Engineer: Which surface of the target, a BLUF domain-containing protein from Gammaproteobacteria, does this minibinder cover?

The target sequence is MNYQICYASQTTSSHEQLMVDLREILSTAMHFNYIHKIQGVLYFADNYFFQCLEGEQQQVLKLLDSIKKDPRHSHFHVLDERSAEHANFKDWSMKYVRKRSEVKSFFAELGSNTFNPYLLNPTSLERLLEILKDVQAETHG

The starting binder sequence is SEEEKVRKLKHQLNRMFVFIQVIVDFSDPETEELRKSLKSSLESFLKTNRKKIKKAKDAKELKKLIEEFYEEVASILREKGYDDYVEELDRILQ

This is the structural model for those sequences.
């Protein structure tokens, strides 16, 4: 049984530090996730983070505690958590996605000119996850 | 097992791809030439090797690809004065 949690947050990084901070966040997350068999996606645009994490519940919750304490973001908000029968990102320790027209078009349908994950509800969240699944495959595969 | 070795090597390749992609994705006038070179290198590597990487069952083949790609990326970084990025890349590939 796969545990899934999705959250939104906002970067606290300065413009000058953002690239370095993001590299460090991703490097650490990919290593931890690889070791603990956690899968996920991170989308970053317009100073917002969206992340979905999937894996064994205790490992995901342990990782989430570390994420909540990370000072490089704020306004942490859980969008959804559930038991999932299938992994959405099974080949990805951390799928990194940024500035995709598919995501921009999707949020325009929701009435937003920016990527704002705080607007998501359970239905639109599931649609976003399907978009992110497909986009990453085309970029790296 | 061979499967575990292949999984680890694919993980290392993905870390290299993400490292490069983050640098390429951020607009900074000081890094424009670096970003162009890295983007070109990544796109060429994927065009040539994407299917081979996806289907790989041989750790020796993947290790060779990783070494070739690492040498190319590290050369670009050193040539453009980004030795600190080479050190970061080395740590990622441990």
């Amino acid at each position: 049984m796969n545990y899934q949690i999705c959250y939104a947050s906002q970067t606290t990084s300065s413009h000058e530090q953002l690239m370095v901070d993001l590299r460090e966040i991703l490097s650490t997350a990919m290593h931890f996730n690889y070791i603990h068999k956690i899968q996920g996606v991170l989308y970053f645009a317009d100073n917002y983070f969206f992340q979905c994490l999937e894996g064994e519940q205790q490992q995901v919750l342990k990782l989430l505690d570390s994420i909540k304490k990370d000072p490089r973001h704020s306004h942490f908000h859980v969008l959804d958590e559930r038991s999932a029968e299938h992994a959405n990102f099974k080949d990805w320790s951390m799928k990194y996605v940024r500035k995709r027209s598919e995501v921009k078009s999707f949020f325009a349908e929701l009435g937003s000119n920016t990527f704002n994950p705080y607007l998501l509800n359970p239905t639109s969240l599931e649609r976003l996850l399907e978009i992110l699944k497909d986009v990453q495959a085309e970029t790296h595969g | 097992s061979e499967e575990e070795k292949v999984r680890k090597l694919k993980h290392q390749l993905n870390r290299m791809f993400v490292f490069i992609q983050v640098i390429v994705d951020f607009s900074d006038p000081e890094t424009e030439e670096l970003r162009k070179s890295l983007k070109s290198s990544l796109e060429s590597f994927l065009k040539t090797n994407r299917k081979k990487i996806k289907k790989a069952k041989d750790a020796k083949e993947l290790k060779k690809l990783i070494e070739e790609f690492y040498e190319e990326v590290a050369s670009i970084l050193r040539e453009k004065g980004y030795d600190d990025y080479v050190e970061e890349l080395d740590r990622i590939l441990q």

Analyst: Mainly a helical face running from target L18 to Y34, plus nearby W92, Y96 and R98. The binder lays its first helix along it, while its second helix approaches the target's C-terminal tail. All structures and outcomes here are computed, with no experiment to confirm them.

Engineer: Does predicted binding rise after R7K+F19L in the binder?

Analyst: No, it falls sharply. K7 still lies against target Y34 but loses arginine's hydrogen bond to that backbone. L19 still meets target R23, though without an aromatic face to offer it. New contacts with the target's tail don't compensate, and this mutant alone can't separate the two mutations.

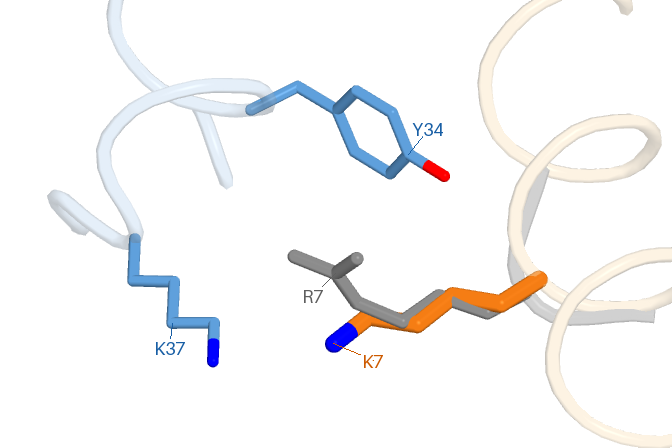
R7K near target Y34 and K37, with the old side chain gray, the new one orange and target residues blue. Throughout, dashed lines are the polar contacts of just the one model drawn; a bond that most other predictions lack is treated as absent in the text.

Engineer: Is N14K+R15E an upgrade over the running best, our starting design?

Analyst: No, it's a sideways move in the predictions. On the first helix, K14 keeps target W92, leaves target M30 and hydrogen-bonds to the target's D91 backbone. E15 gives up arginine's hydrogen bonds to target S27, and binder R7 loses its bond too. Either gains offset losses, or those bonds matter little.

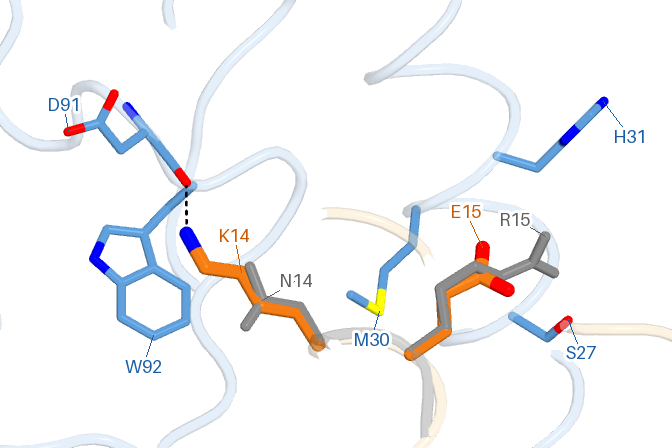
N14K+R15E among target S27, M30, D91 and W92.

Engineer: Does R7A+L46I retain less predicted affinity than the running best?

Analyst: No, it retains about the same. A7 loses the hydrogen bond and only grazes target Y34, while position 46, on the second helix, brushes the target's tail before and after. Since R7 seems dispensable here, F19L becomes the likelier culprit in the first mutant.

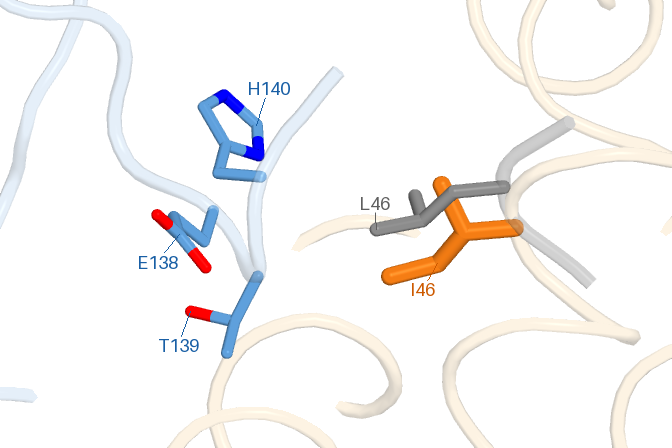
L46I beside target E138, T139 and H140.

Engineer: Does F17L+F19Y+F26N+E88Y damage binding?

Analyst: It does; predicted binding suffers badly, and the binder has no reliable placement, so there are no new contacts to read. F17 only skimmed the target, but F19 and E88 both engaged target R23, and F26, in the loop after the first helix, covered target L18, M19 and L22. Polar asparagine plausibly suits that greasy patch poorly.

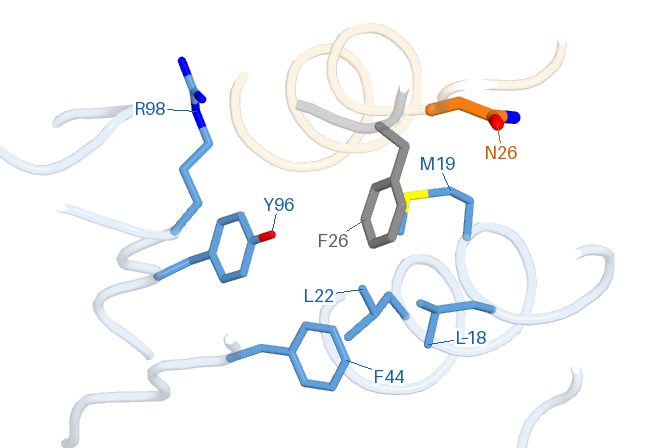
F26N with target L18, M19, L22 and R98.

Engineer: Does binding rise after H11E+F26Y+R50L+E88W?

Analyst: No, it's predicted to fall. Y26 hydrogen-bonds to the target's H15 backbone but leaves target L18 and L22. W88, on the fourth helix, replaces a salt bridge to target R23 with mere packing, and binder F19 and V22 lose that arginine. E11 trades target M30 for a bond to target S93, and L50 reaches target W92. The additions apparently can't repay the losses.

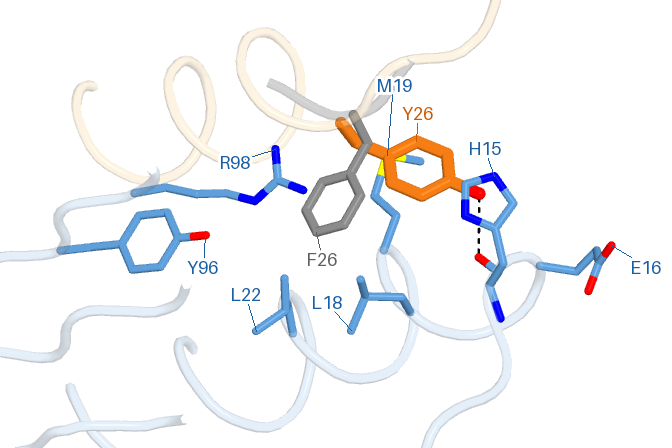
F26Y near target H15, L18, M19 and L22.

Engineer: Is R15Q+V22A+I23N+E88D an upgrade?

Analyst: No, it's a steep predicted downgrade, with no trustworthy arrangement of the complex. V22 sat against target L22, R23 and Y96, and I23 against target M19, so these mutations remove nonpolar bulk from the first helix. Q15 and D88 also shorten the reach toward target S27 and R23. Any of them could contribute.

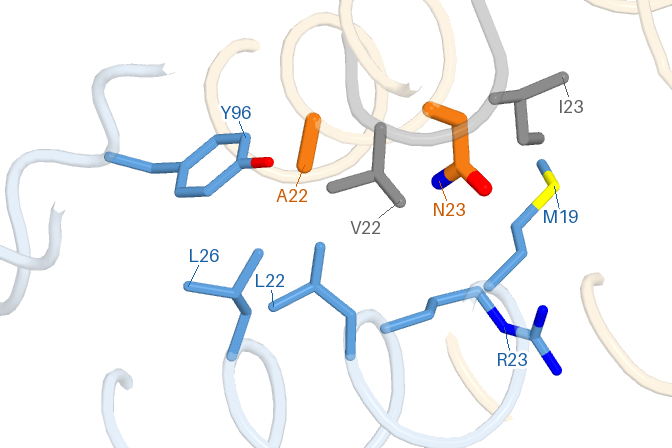
V22A+I23N facing target M19, L22, R23 and Y96.

Engineer: Does R7Q+D25E retain less affinity?

Analyst: No, the modelled affinity is about the same. D25, at the end of the first helix, made only glancing contact, whereas the longer E25 hydrogen-bonds to target Y96 and forms a salt bridge with target R98. Q7 mostly lets go of target Y34. An exposed salt bridge may earn little, because water already satisfies both charges.

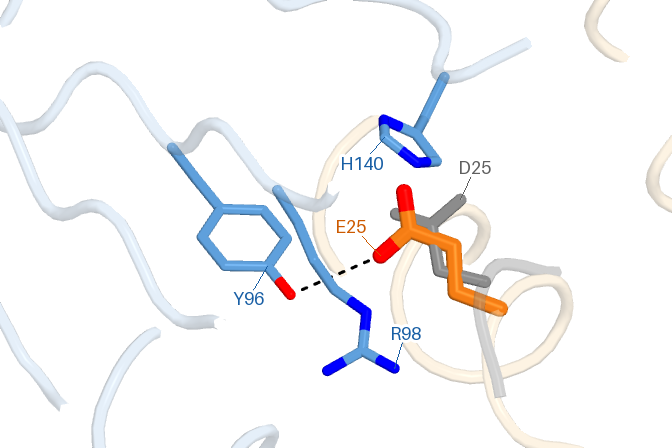
D25E next to target Y96 and R98.

Engineer: Does F17Y+E43D damage binding?

Analyst: It doesn't; predicted binding improves, and this becomes the running best. F17 only brushed target H140, but Y17 rests against target W92. On the second helix, E43 had no lasting contact, while the shorter D43 hydrogen-bonds to target T139. Binder N14 also gains a bond to the target's D91 backbone. Aromatic packing and a tethered tail could both help.

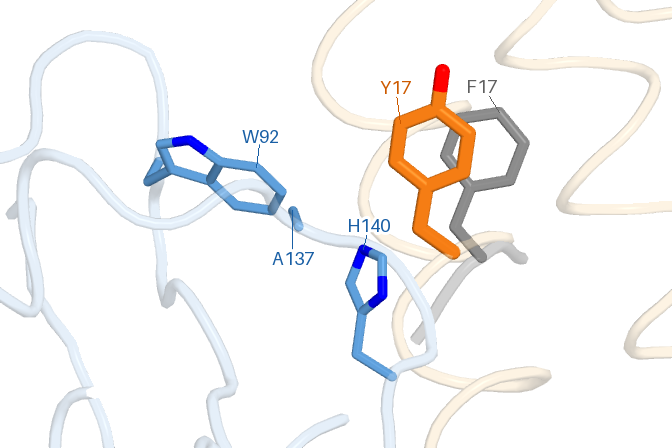
F17Y with target W92, A137 and H140.

Engineer: Building on that, does binding rise after E4D+R7K+K8R+H11L?

Analyst: No, it drops heavily in the prediction, and no dependable binding position emerges. All these residues lay near target Y34, at the start of the first helix. H11 also touched target M30 and hydrogen-bonded to target S93, which leucine's side chain cannot do. That makes H11L a suspect, though it isn't tested alone.

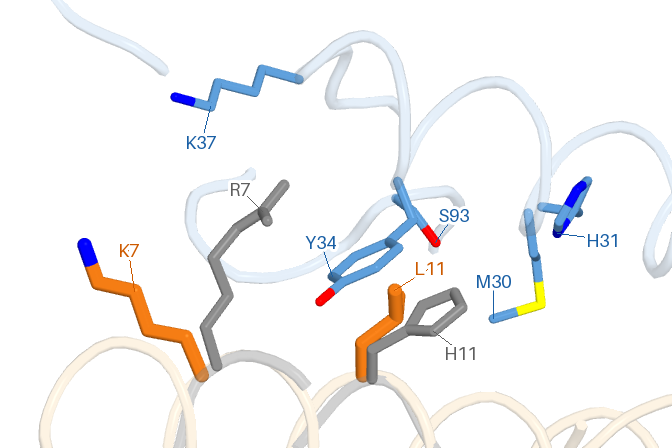
H11L+R7K laid onto the earlier design's pose, near target M30, Y34 and S93.

Engineer: Is D25S+K39S+K51D+I66R an upgrade?

Analyst: Yes, it's a predicted upgrade and the new running best. S25 lies against target R98, replacing a backbone hydrogen bond with target K99. Position 39 still just skims target T139, positions 51 and 66 stay clear of the target, and binder R50 loses a salt bridge to target E138. The contacts don't explain the gain.

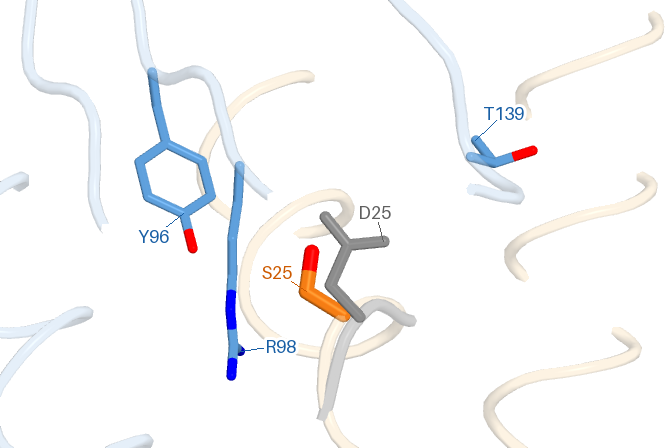
D25S near target Y96, R98 and T139.

Engineer: Does N14R+F19D retain less affinity than this running best?

Analyst: Yes, far less is predicted, and the docking becomes uncertain. N14 fitted against target W92 and bonded to the target's D91 backbone; arginine is much bulkier. F19 lay on target R23. Aspartate might seem a natural partner for that charge, but my inference is that the site prefers phenylalanine's broad nonpolar face.

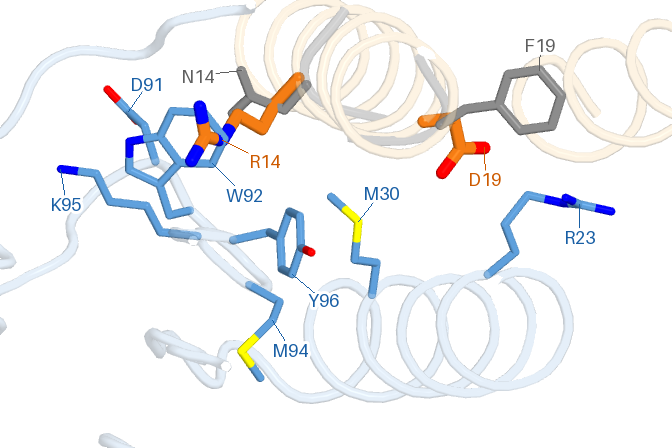
N14R+F19D overlaid on the earlier design's pose, with target R23, D91 and W92.

Engineer: Does Y17F+I23L+S39V+L42P damage binding?

Analyst: It does; modelled binding suffers greatly. F17 loses target W92 and lies along the tail, while L23 stays as marginal as I23. V39 and P42 both lose touch with target T139. Proline lacks the backbone NH a helix needs, so it may also distort the second helix.

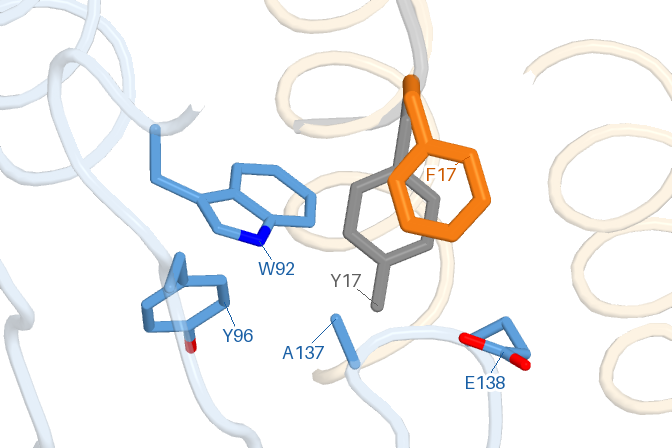
Y17F among target W92, A137 and E138.

Engineer: Does binding rise after N14R+S41D?

Analyst: No, the prediction is that it falls. R14 keeps target W92 and the bond to the target's D91 backbone, and position 41 on the second helix contacts nothing on the target either way. Binder Y17 and Q21 even gain hydrogen bonds, so contacts don't account for the decline. It is milder than with N14R+F19D, which hints that F19D did harm of its own.

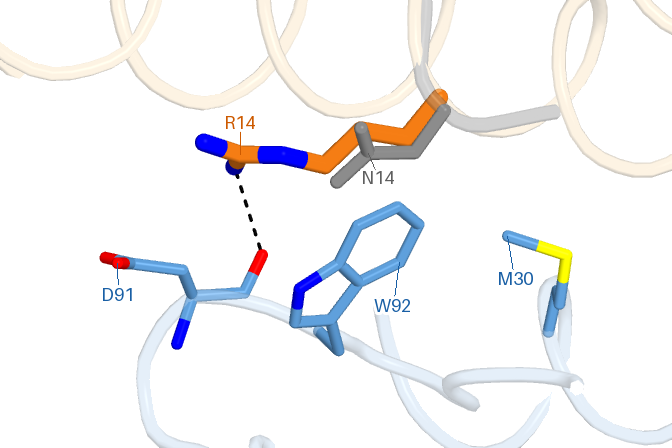
N14R beside target M30, D91 and W92.

Engineer: Is D28E+D58N an upgrade?

Analyst: No, it's expected to be a sideways move. Both are conservative changes in binder loops, with no sustained target contact before or after.

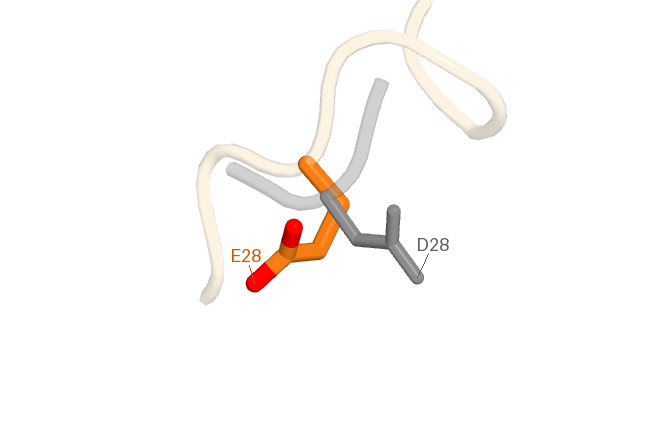
D28E, with no target residue close enough to be drawn.

Engineer: Does L9V+R15H retain less affinity?

Analyst: No, it's predicted to hold more, so both mutations carry forward. Position 9 stays off the interface. H15 gives up arginine's hydrogen bonds to target S27 and settles against that serine and target M30, while binder Y85 gains a hydrogen bond to target R23. A compact ring may seat better here, though V9 could contribute indirectly.

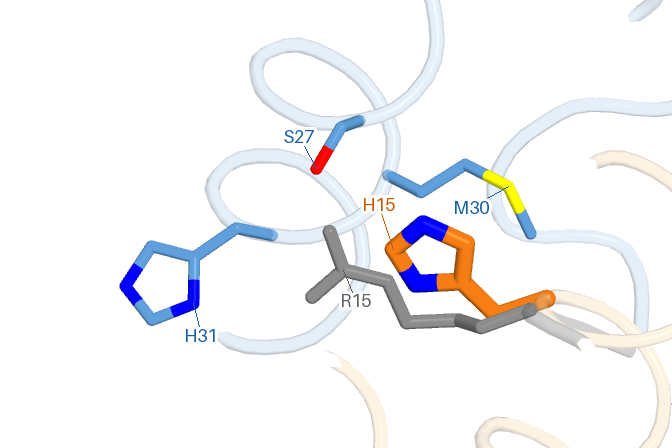
R15H against target S27, M30 and H31.

Engineer: Does F19T+V22A+L46H+E88Y damage binding?

Analyst: It does; computed binding suffers severely. Target R23 loses its contacts with positions 19, 22 and 88, salt bridge included, and Y88 bonds to target S27 instead. A22 also falls away from target L22 and Y96, while H46 moves from target A137 and E138 to Q136. Hollowing out the middle of the interface is the likely cause.

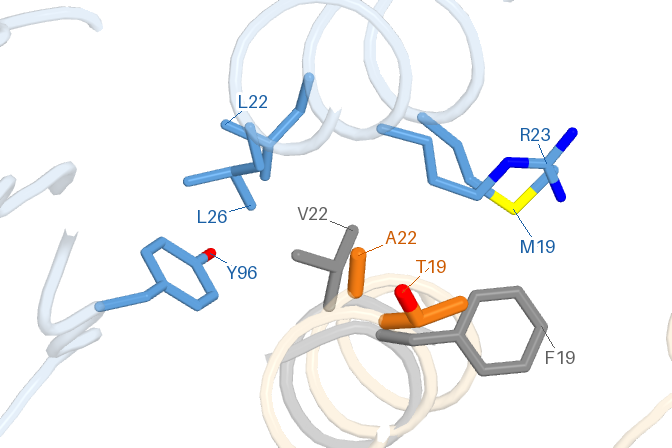
V22A+F19T facing target L22, R23 and Y96.

Engineer: Does binding rise after F26L+S39D+K47I+Y85N?

Analyst: No, a large fall is predicted. L26 keeps target L18 and M19 but no longer reaches target L22. N85 loses tyrosine's hydrogen bond and packing with target R23. D39 drops the bond that S39 now makes to target T139, and position 47 stays peripheral. Several supports weaken together, so none takes sole blame.

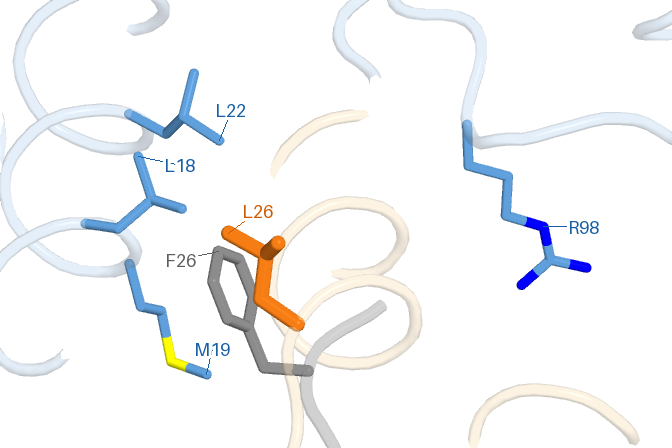
F26L with target L18, M19 and L22.

Engineer: Is R7K+N14G+Q21R+S39L an upgrade?

Analyst: No, it's a major predicted downgrade, and the binder shifts on the target. K7, G14 and R21 lose hydrogen bonds to the target backbone at Y34, D91 and A137 respectively, and L39 loses target T139. Binder K10 and H11 also lose their links to target D91 and S93. Glycine may additionally loosen the first helix.

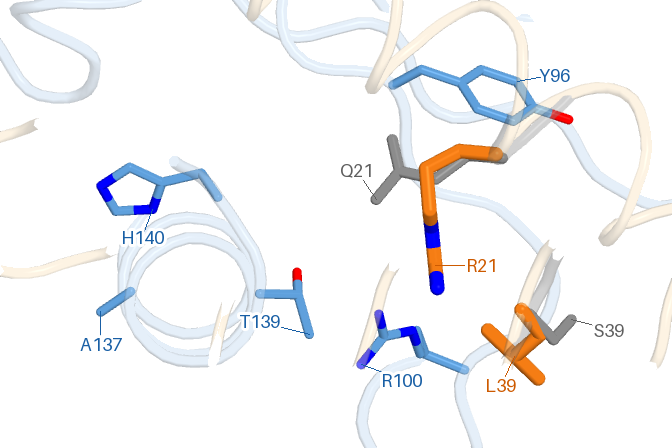
Q21R+S39L near target Y96, A137 and T139.

Engineer: Which design is best overall?

Analyst: The one that accumulates F17Y+E43D, D25S+K39S+K51D+I66R and L9V+R15H. Its predicted binding is far better than the start's, and its interface is modelled with confidence.

Its sequence is SEEEKVRKVKHQLNHMYVFIQVIVSFSDPETEELRKSLSSSLDSFLKTNRDKIKKAKDAKELKKLREEFYEEVASILREKGYDDYVEELDRILQ

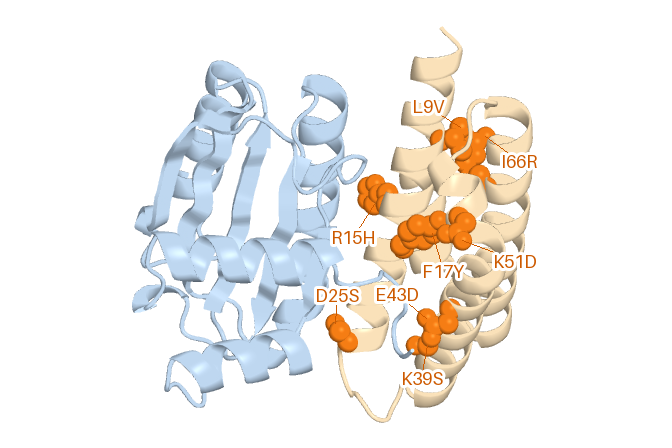
The final complex, with the target pale blue, the binder pale orange and side chains that differ from the start as orange spheres.

Engineer: What does this target want from a binder?

Analyst: The predictions favor a nonpolar center, with binder V18 and V22 against target L22, L26, M30 and Y96, and F26 covering target L18, M19 and L22. They also favor surrounding target R23 with aromatic F19 and Y85 and acidic E88. Every mutant altering position 19, 22, 26, 85 or 88 fares worse, although always with other mutations present.

Around that center, the favored side chains are compact and polar: H11 toward target S93, N14 toward the target's D91 backbone, H15 on target S27 and M30, and Q21 and S25 at target Y96. On the second helix, S39 and D43 hydrogen-bond to target T139. Y17 arrives with a gain but isn't a steady contact in the final model. Position 7 can accept alanine or glutamine, and loop positions 28 and 58 tolerate conservative swaps.

The predictions argue against shrinking the central side chains or making them polar, stripping target R23 of its partners, placing arginine at 14, and putting proline or glycine into the contacting helices. They also give little reason to chase extra hydrogen bonds at the expense of packing, since several losing mutants gain such bonds.